# Side-chain preferences at the surface of an F420-dependent oxidoreductase

A surface made of β-strands and an adjoining loop poses a mixed chemical problem: exposed aromatic rings lie among hydroxyl groups, charges and open backbone, and a binder must cover the nonpolar parts without stranding the polar ones. The target here, a TIGR03618 family F420-dependent PPOX class oxidoreductase from a Dehalococcoidia bacterium, presented such a surface to a helical minibinder of 69 residues. All structures and outcomes described here were predicted by computation, and none was measured.

Target sequence: MRMIGTEAFDRFVSENRWAVITTVRKSGQPSSSVVAYAREGDTLVVSTTAPTLKVKTLENDPRVTITVFNDAAPFNFVTVEGRCEIEREGLEHATHLVFENIKGSGFTEPEDLPAWLEAQRRVILRIHAERVSGVIR

Starting binder sequence: SEYEEWFADLEEAAKRAGMPEREYKSMIREMRKYADKVEKSGDSKAREELMALFISFLAASTESRFKKS

Folding the sequences together gives this model.
């Protein structure tokens, strides 16, 4: 399985769960938000609601940057530049990985995941890494 | 100190991302104020503020990458 950047960056991405995701609107204006993510193989996955600005933006321009950070000051971070695919079907496994990764953060995986995915109009953002950089102390 | 080395790394990352010098120096200056409080007293509120400023810095830096390219 291909690493995401150096061994240190790859391990950091596997060990964390919060990130800043940045996308580019049609106007060229970038937009950022904090998201939970999980690693699946050599990709990163984010669960989000389909009618959000970030989903509409990614439909137009698949370029994405996701910057993973930790919560121990002074904070480390790893920036992953890449491209995003929006998955609208077969969402259960990636969604489960995200819930497992944020377990104990006040979020609990729904008992009926398929029903929840439909009711909440969820999609998965799958991010394929192209360039990786960061600050790890 | 480890915070001084960290700020140097943040500055370099902002430069490479194409963030205007005025902007990243201002953000780092604000972060330094809270880092000083954390180092001096372990102030938990200052640590929360430092984290919030750091997240804002990451957002601004990554947005600059898109504008640069």
């Amino acid at each position: 399985m291909r690493m995401i950047g150096t061994e240190a960056f790859d391990r950091f991405v596997s060990e964390n769960r919060w990130a800043v995701i940045t996308t580019v609107r049609k106007s060229g204006q970038p937009s950022s938000s904090v998201v939970a993510y999980a690693r699946e193989g050599d990709t990163l996955v984010v669960s989000t609601t389909a009618p959000t600005l970030k989903v509409k933006t990614l439909e137009n321009d698949p370029r994405v940057t996701i910057t993973v950070f930790n919560d121990a000051a002074p904070f480390n971070f790893v920036t992953v530049e890449g491209r995003c695919e929006i998955e609208r079907e077969g969402l259960e496994h990636a969604t489960h990985l995200v819930f497992e990764n944020i377990k104990g953060s006040g979020f609990t995986e729904p008992e009926d995941l398929p029903a929840w995915l439909e009711a909440q109009r969820r999609v998965i953002l799958r991010i394929h890494a192209e360039r990786v950089s960061g600050v790890i102390r | 100190s480890e915070y001084e080395e960290w700020f140097a790394d943040l500055e370099e990352a902002a430069k490479r991302a194409g963030m205007p010098e005025r902007e990243y120096k201002s953000m780092i200056r604000e972060m330094r104020k809270y880092a000083d409080k954390v180092e001096k007293s372990g102030d938990s509120k200052a640590r929360e503020e430092l984290m919030a400023l750091f997240i804002s810095f990451l957002a601004a830096s990554t947005e600059s990458r898109f504008k640069k390219s």

In the starting model, binder helix 1 lay against the target loop carrying P74 and F75. Helix 3 ran from the target's aromatic patch of F69, F75 and F77 across the strands toward T22, P30 and S32. Each mutant was made from the best design so far and compared with it.

## Helix 3 and its neighbours in helix 1

The first mutant combined A59→F with E63→D and was predicted to impair binding severely. Binder A59 had only grazed target V20 and S32, while E63 had rested on target P30 and hydrogen-bonded to S32. The mutant could not be placed reliably, so crowding by the new ring and the shorter reach of aspartate remained conjectures.

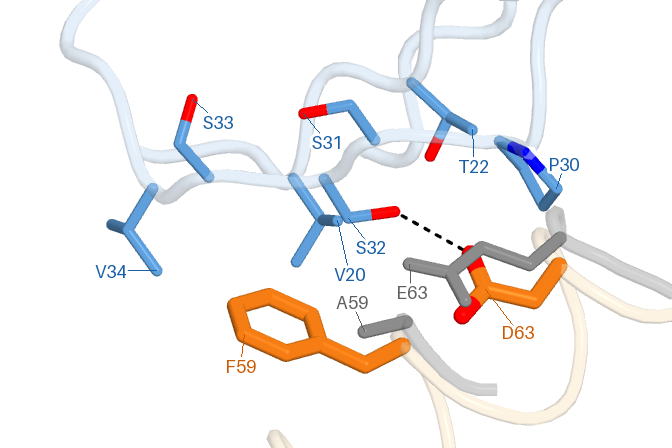
E63→D and A59→F near target V20, P30 and S32, with old side chains in gray, new ones in orange and target residues in blue. Dashes in these pictures mark polar contacts in a single prediction; the discussion ignores those that don't recur across predictions.

Together, E2→D and I55→L were predicted to impair binding. The shorter acid kept little of the contact that E2 had made with target P74, whereas leucine met target F69 as isoleucine had. Looser contact with the loop or a subtly different fit at position 55 could have been responsible.

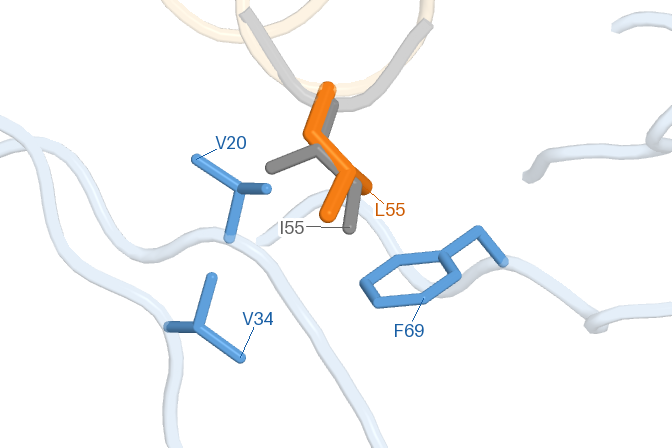
I55→L beside target V20, V34 and F69.

A large impairment of binding was predicted for Y3→F, L10→M, L50→I and F66→L. Binder residue 3 lost target A73 and scarcely reached P74, and residue 10 drew back from target F77. I50 still met target F75, while L66 kept part of the old ring's packing and made a backbone hydrogen bond with target R63. The losses in helix 1 suggested that even conservative changes could loosen the fit.

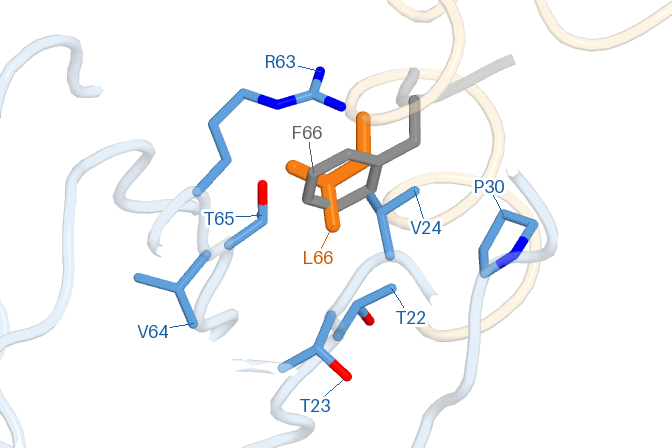
F66→L among target T22, V24, R63 and T65.

The mutant carrying W6→I, L50→I, F54→V and F66→T was also predicted to impair binding greatly, and it yielded no dependable model of the complex. Binder W6, L50 and F54 had all converged on target F75, with W6 also hydrogen-bonding to its backbone, and F66 had covered the strands. Smaller, β-branched residues offer less surface and suit helices less well, and either property might have mattered.

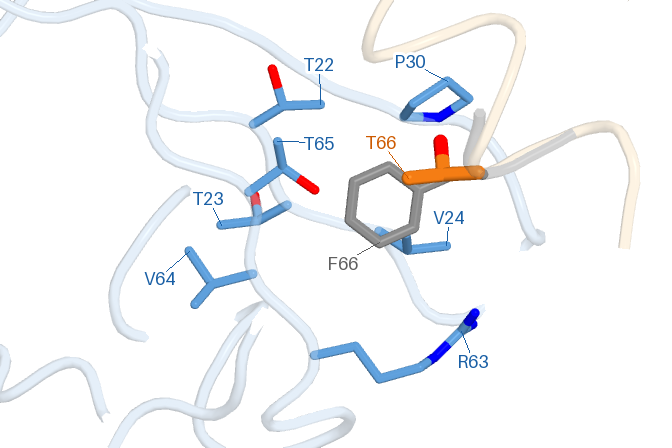
F66→T, laid onto the earlier design's pose, near target T22, V24 and T65.

With F54→Y and K67→T, binding was predicted to be strongly impaired. T67 retained the contact with target P30. Y54, however, gave up target F69 and F77, keeping F75 and hydrogen-bonding to the backbone of N76, and binder E2 lost target P74. The added hydroxyl may have drawn the ring out of its nonpolar seat.

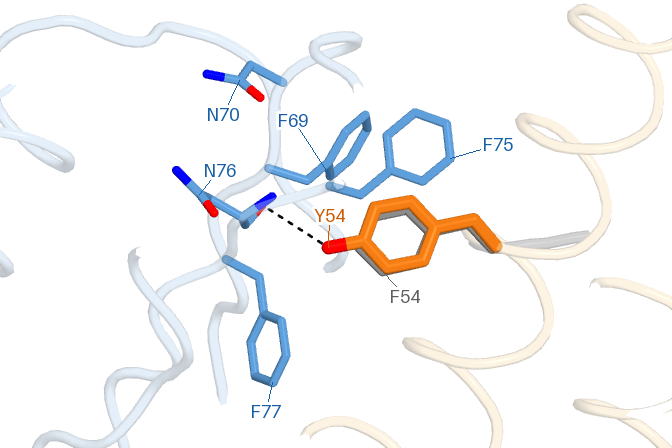
F54→Y beside target F69, F75, N76 and F77.

Pairing I55→L with E63→R was predicted to impair binding sharply. L55 again lay against target F69. The binder's new arginine stayed on target P30 but made none of glutamate's hydrogen bonds to S32. Because arginine's side chain donates hydrogen bonds and glutamate's accepts them, this suggested a preference for an acceptor, although L55 may have shared the cost.

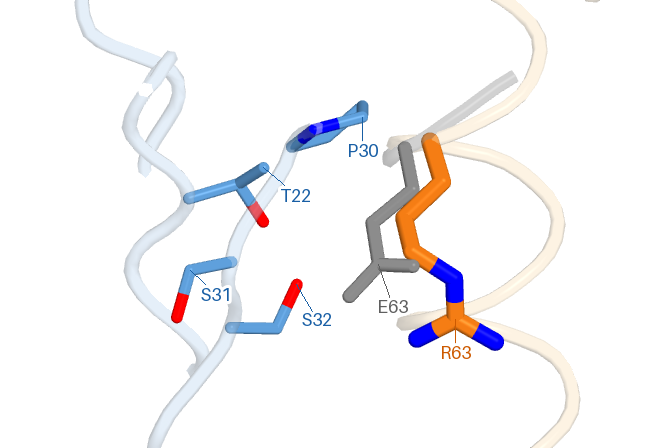
E63→R near target T22, P30 and S32.

## The loop backbone and the outer strands

The changes E5→A and R47→Y were predicted to improve binding, and both were carried forward. Binder R47 had hydrogen-bonded to the backbone of target D71. Tyrosine kept that bond, added another to the backbone of A73, and lay against A73 and F75. Its ring and hydroxyl plausibly suited a loop offering both nonpolar surface and free backbone groups. Residue 5 went from no stable contact to brushing target R137, so tyrosine was the likelier contributor, though it was not tested alone.

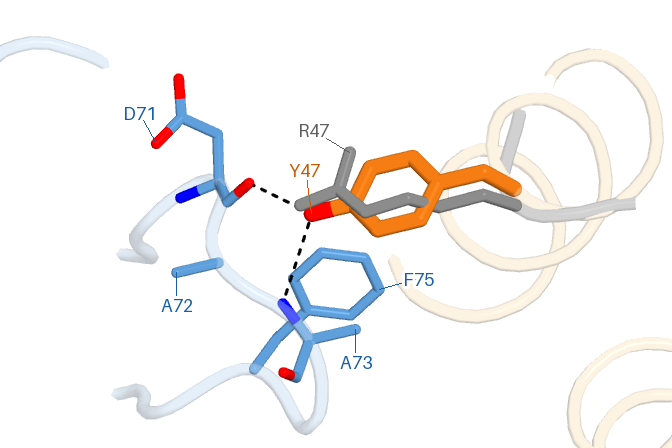
R47→Y against target D71, A72, A73 and F75.

Adding R65→L and K67→R left predicted binding essentially unchanged, and the pair was not kept. Leucine still touched target E81 but gave up arginine's salt bridge to it and the hydrogen bond to target S133. R67 met target P30 as lysine had, and binder T62 gained a hydrogen bond to target T22. The salt bridge was perhaps worth little, as is common where water competes for the charges.

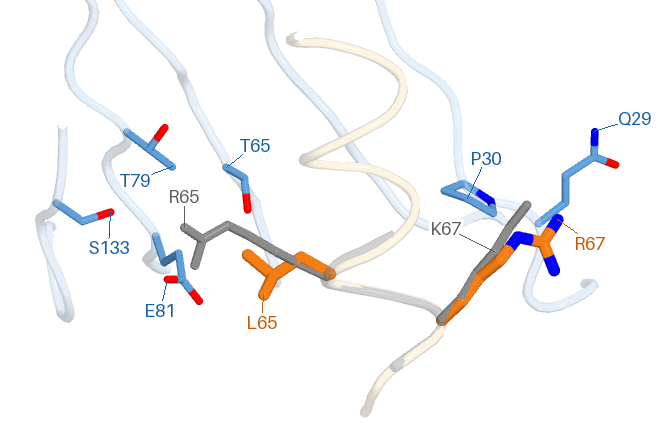
R65→L and K67→R with target P30, E81 and S133.

L50→K with E63→H was predicted to impair binding heavily, and no trustworthy bound arrangement emerged. Lysine put a charge where leucine had covered target F75, and histidine replaced the glutamate that had hydrogen-bonded to target S32. Either change could have unsettled its part of the interface.

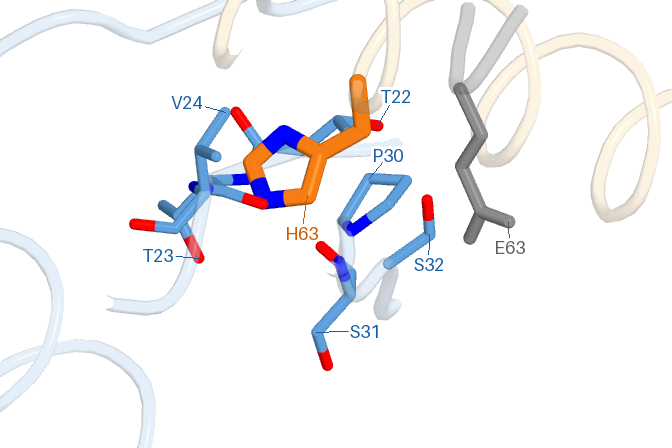
E63→H, laid onto the earlier design's pose, near target T22, P30 and S32.

The combination of M51→F, T62→G, R65→L and F66→A was predicted to improve binding and became the best design so far. F51 met target F69, D71 and F75 as methionine had, possibly fitting the aromatic patch better with its rigid ring. G62 and A66 surrendered most of their predecessors' contact with the strands around target T22, and L65 again touched target E81 without a salt bridge.

Elsewhere, binder S69 gained a backbone hydrogen bond with target R63, while binder L58 lost target V20 and E63 lost its bond to the backbone of target S32. Smaller side chains may have let the helix end settle differently, but the contacts did not clearly explain the gain, and no single change could be credited.

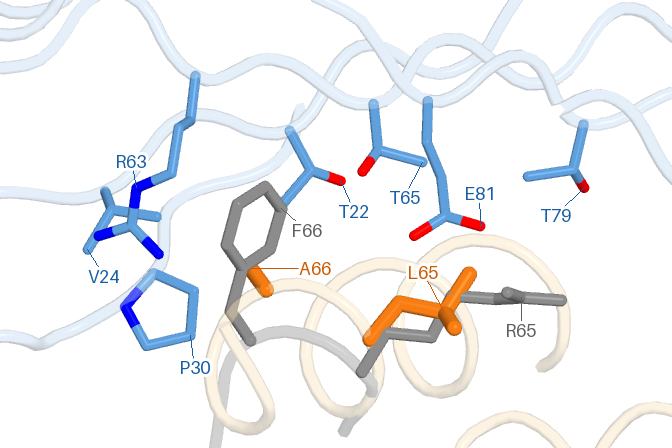
F66→A and R65→L near target T22, V24, R63 and E81.

## The aromatic patch

For W6→E with F54→W, the prediction was impaired binding. E6 formed a salt bridge with target R137 but lacked tryptophan's hydrogen bond to the backbone of F75. The larger W54 left target F69 and reached A72 and N76. Binder Y3, F7 and L10 gained contact with target F75, yet E2 and Y3 lost target P74, and Y47 lost its bond to target D71. The new contacts apparently failed to repay a shifted fit around the loop.

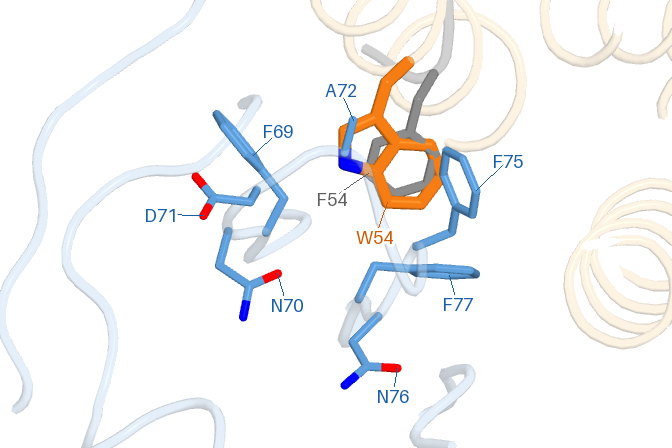
F54→W among target F69, A72, F75, N76 and F77.

Introducing D9→F, F54→T, I55→F and L58→Y was predicted to impair binding severely, and left the binder's position uncertain. Binder D9 had formed a salt bridge with target R137, and F54, I55 and L58 had shared target F69. Removing the ring at 54 while enlarging its neighbours probably spoiled the match in shape, despite the greater aromatic content.

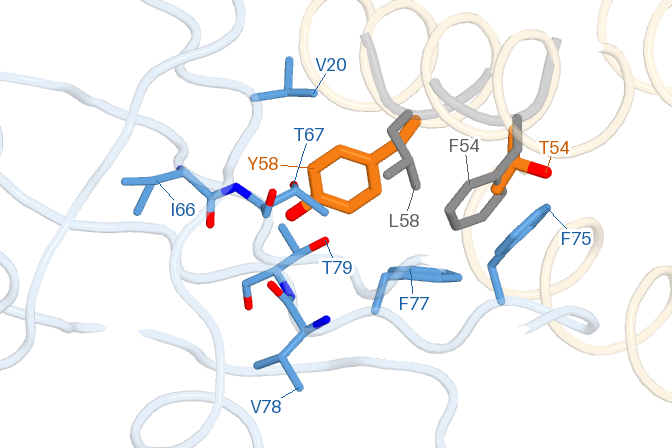
L58→Y and F54→T, laid onto the earlier design's pose, near target T67, F75 and F77.

Predicted binding was likewise greatly impaired by F54→R and I55→G, for which no credible complex was obtained. Both original side chains had covered target F69, and F54 had also met F75 and F77. Arginine would bring a charge into this nonpolar cluster, while glycine would remove packing and might weaken the helix.

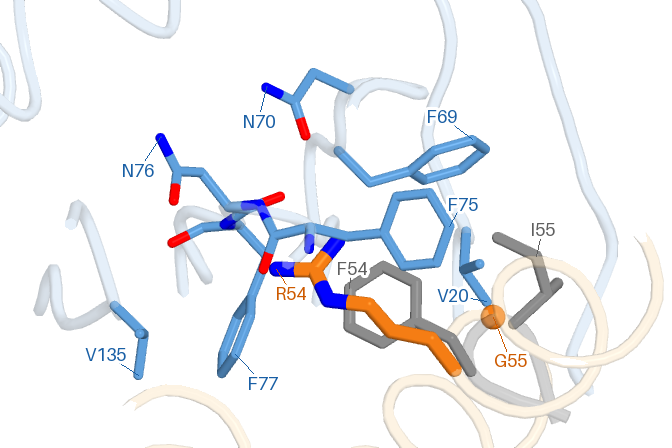
F54→R and I55→G, laid onto the earlier design's pose, near target F69, F75 and F77.

## The rim and the surroundings of target S32 and F75

The mutant with E2→A, E12→Q, E21→K and E63→Q made no appreciable difference to predicted binding and was set aside. Binder residues 12 and 21 had no persistent target contact before or after, and A2 only skimmed target P74, which suggested that E2's packing was dispensable. Q63 lost target T22 but kept P30 and the hydrogen bond to S32. Length and hydrogen bonding thus seemed more important there than charge.

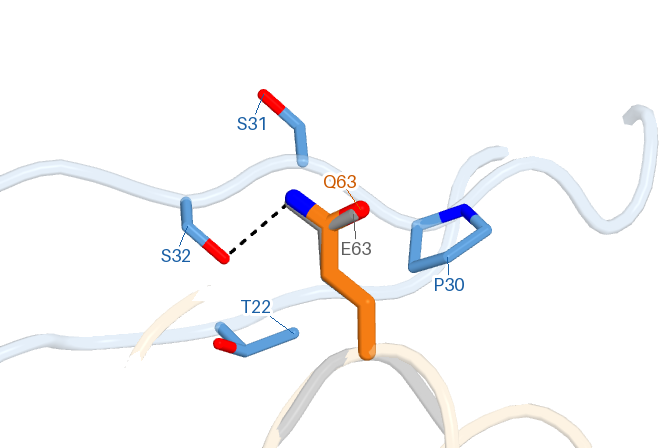
E63→Q beside target T22, P30 and S32.

A5→G and K67→R also left predicted binding about where it was, and neither was retained. G5 made a backbone hydrogen bond with target R137, which alanine had merely brushed. R67 preserved the contact with target P30, and binder A66 settled against that proline too. These peripheral adjustments appeared to count for little.

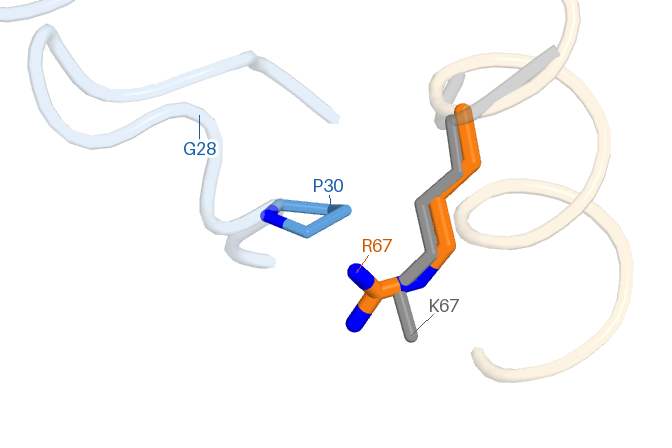
K67→R next to target G28 and P30.

Combining A5→G, W6→M, R16→K and A59→M was predicted to impair binding by a wide margin. Residue 5 remained at the fringe of target R137. M6 still touched target F75 but lost P74, R137 and the backbone hydrogen bond, and K16 lost arginine's salt bridge to target E81 and hydrogen bond to S133. M59 gained packing against target V20, S32 and S33, while binder Y3 and Y47 lost target P74 and A73, respectively. Weaker anchoring of helix 1 and excess bulk at 59 were both plausible causes.

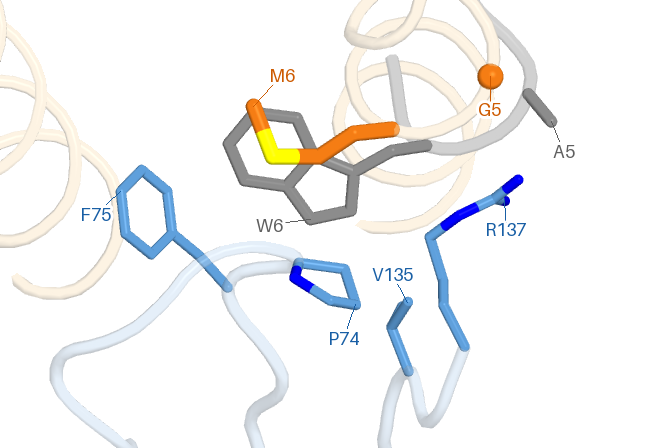
W6→M and A5→G near target P74, F75, V135 and R137.

F54→Y together with E63→D was predicted to impair binding strongly. Y54 again hydrogen-bonded to the backbone of target N76 and left F69, this time keeping F77. Binder E2, Y3 and Y47 lost packing on the loop, although A13 and A66 gained target F77 and P30, respectively. D63 lost target T22 but still bonded to S32. The repeated departure from target F69 pointed toward tyrosine, without clearing aspartate.

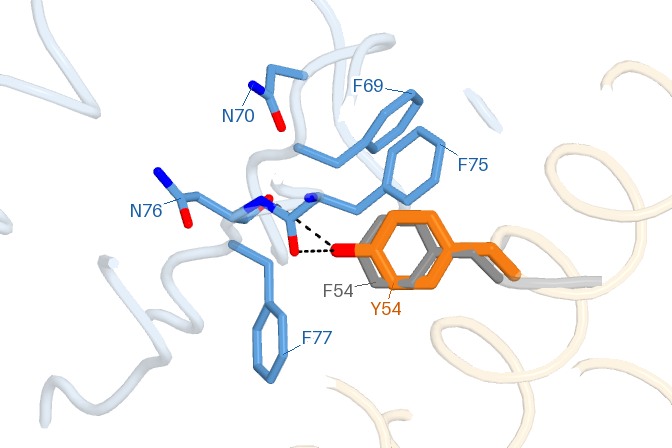
F54→Y with target F69, N70, F75, N76 and F77.

## The interface as a whole

The best design overall carried E5→A, R47→Y, M51→F, T62→G, R65→L and F66→A. It was predicted to bind far better than the starting design, and its interface was modelled with confidence.

Final binder sequence: SEYEAWFADLEEAAKRAGMPEREYKSMIREMRKYADKVEKSGDSKAYEELFALFISFLAASGESLAKKS

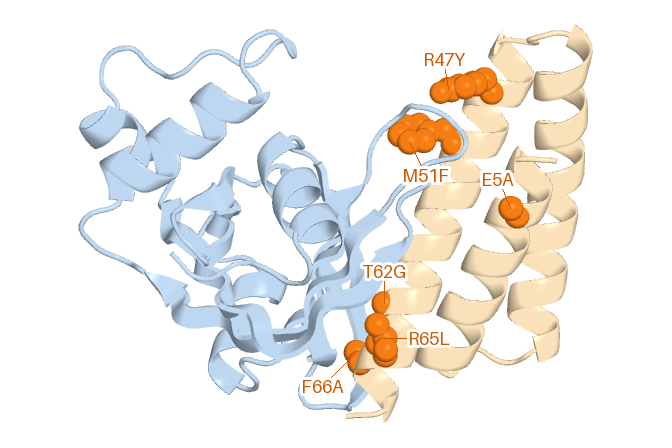
The whole final complex, with the target in pale blue, the binder in pale orange and side chains that differ from the start as orange spheres.

The predictions favored a closely fitted nonpolar cover for target F69, F75 and F77, formed by binder W6, L10, L50, F51, F54, I55 and L58. Along the target loop they favored aromatic side chains able to hydrogen-bond to backbone, as binder W6 and Y47 did. At binder position 63, glutamate or glutamine suited target S32. Binder D9 and R16 supplied salt bridges to target R137 and E81, while binder positions 2, 5, 65 and 67 tolerated some variation and positions 62 and 66 could be small.

The predictions disfavored every mutant that replaced binder F54, even with another aromatic residue, and those that replaced W6, L50 or I55, enlarged A59, or put aspartate, histidine or arginine at 63. Because the changes always came in groups, these preferences remained inferences, with the most consistent support going to phenylalanine at 54, seated among the target's own rings.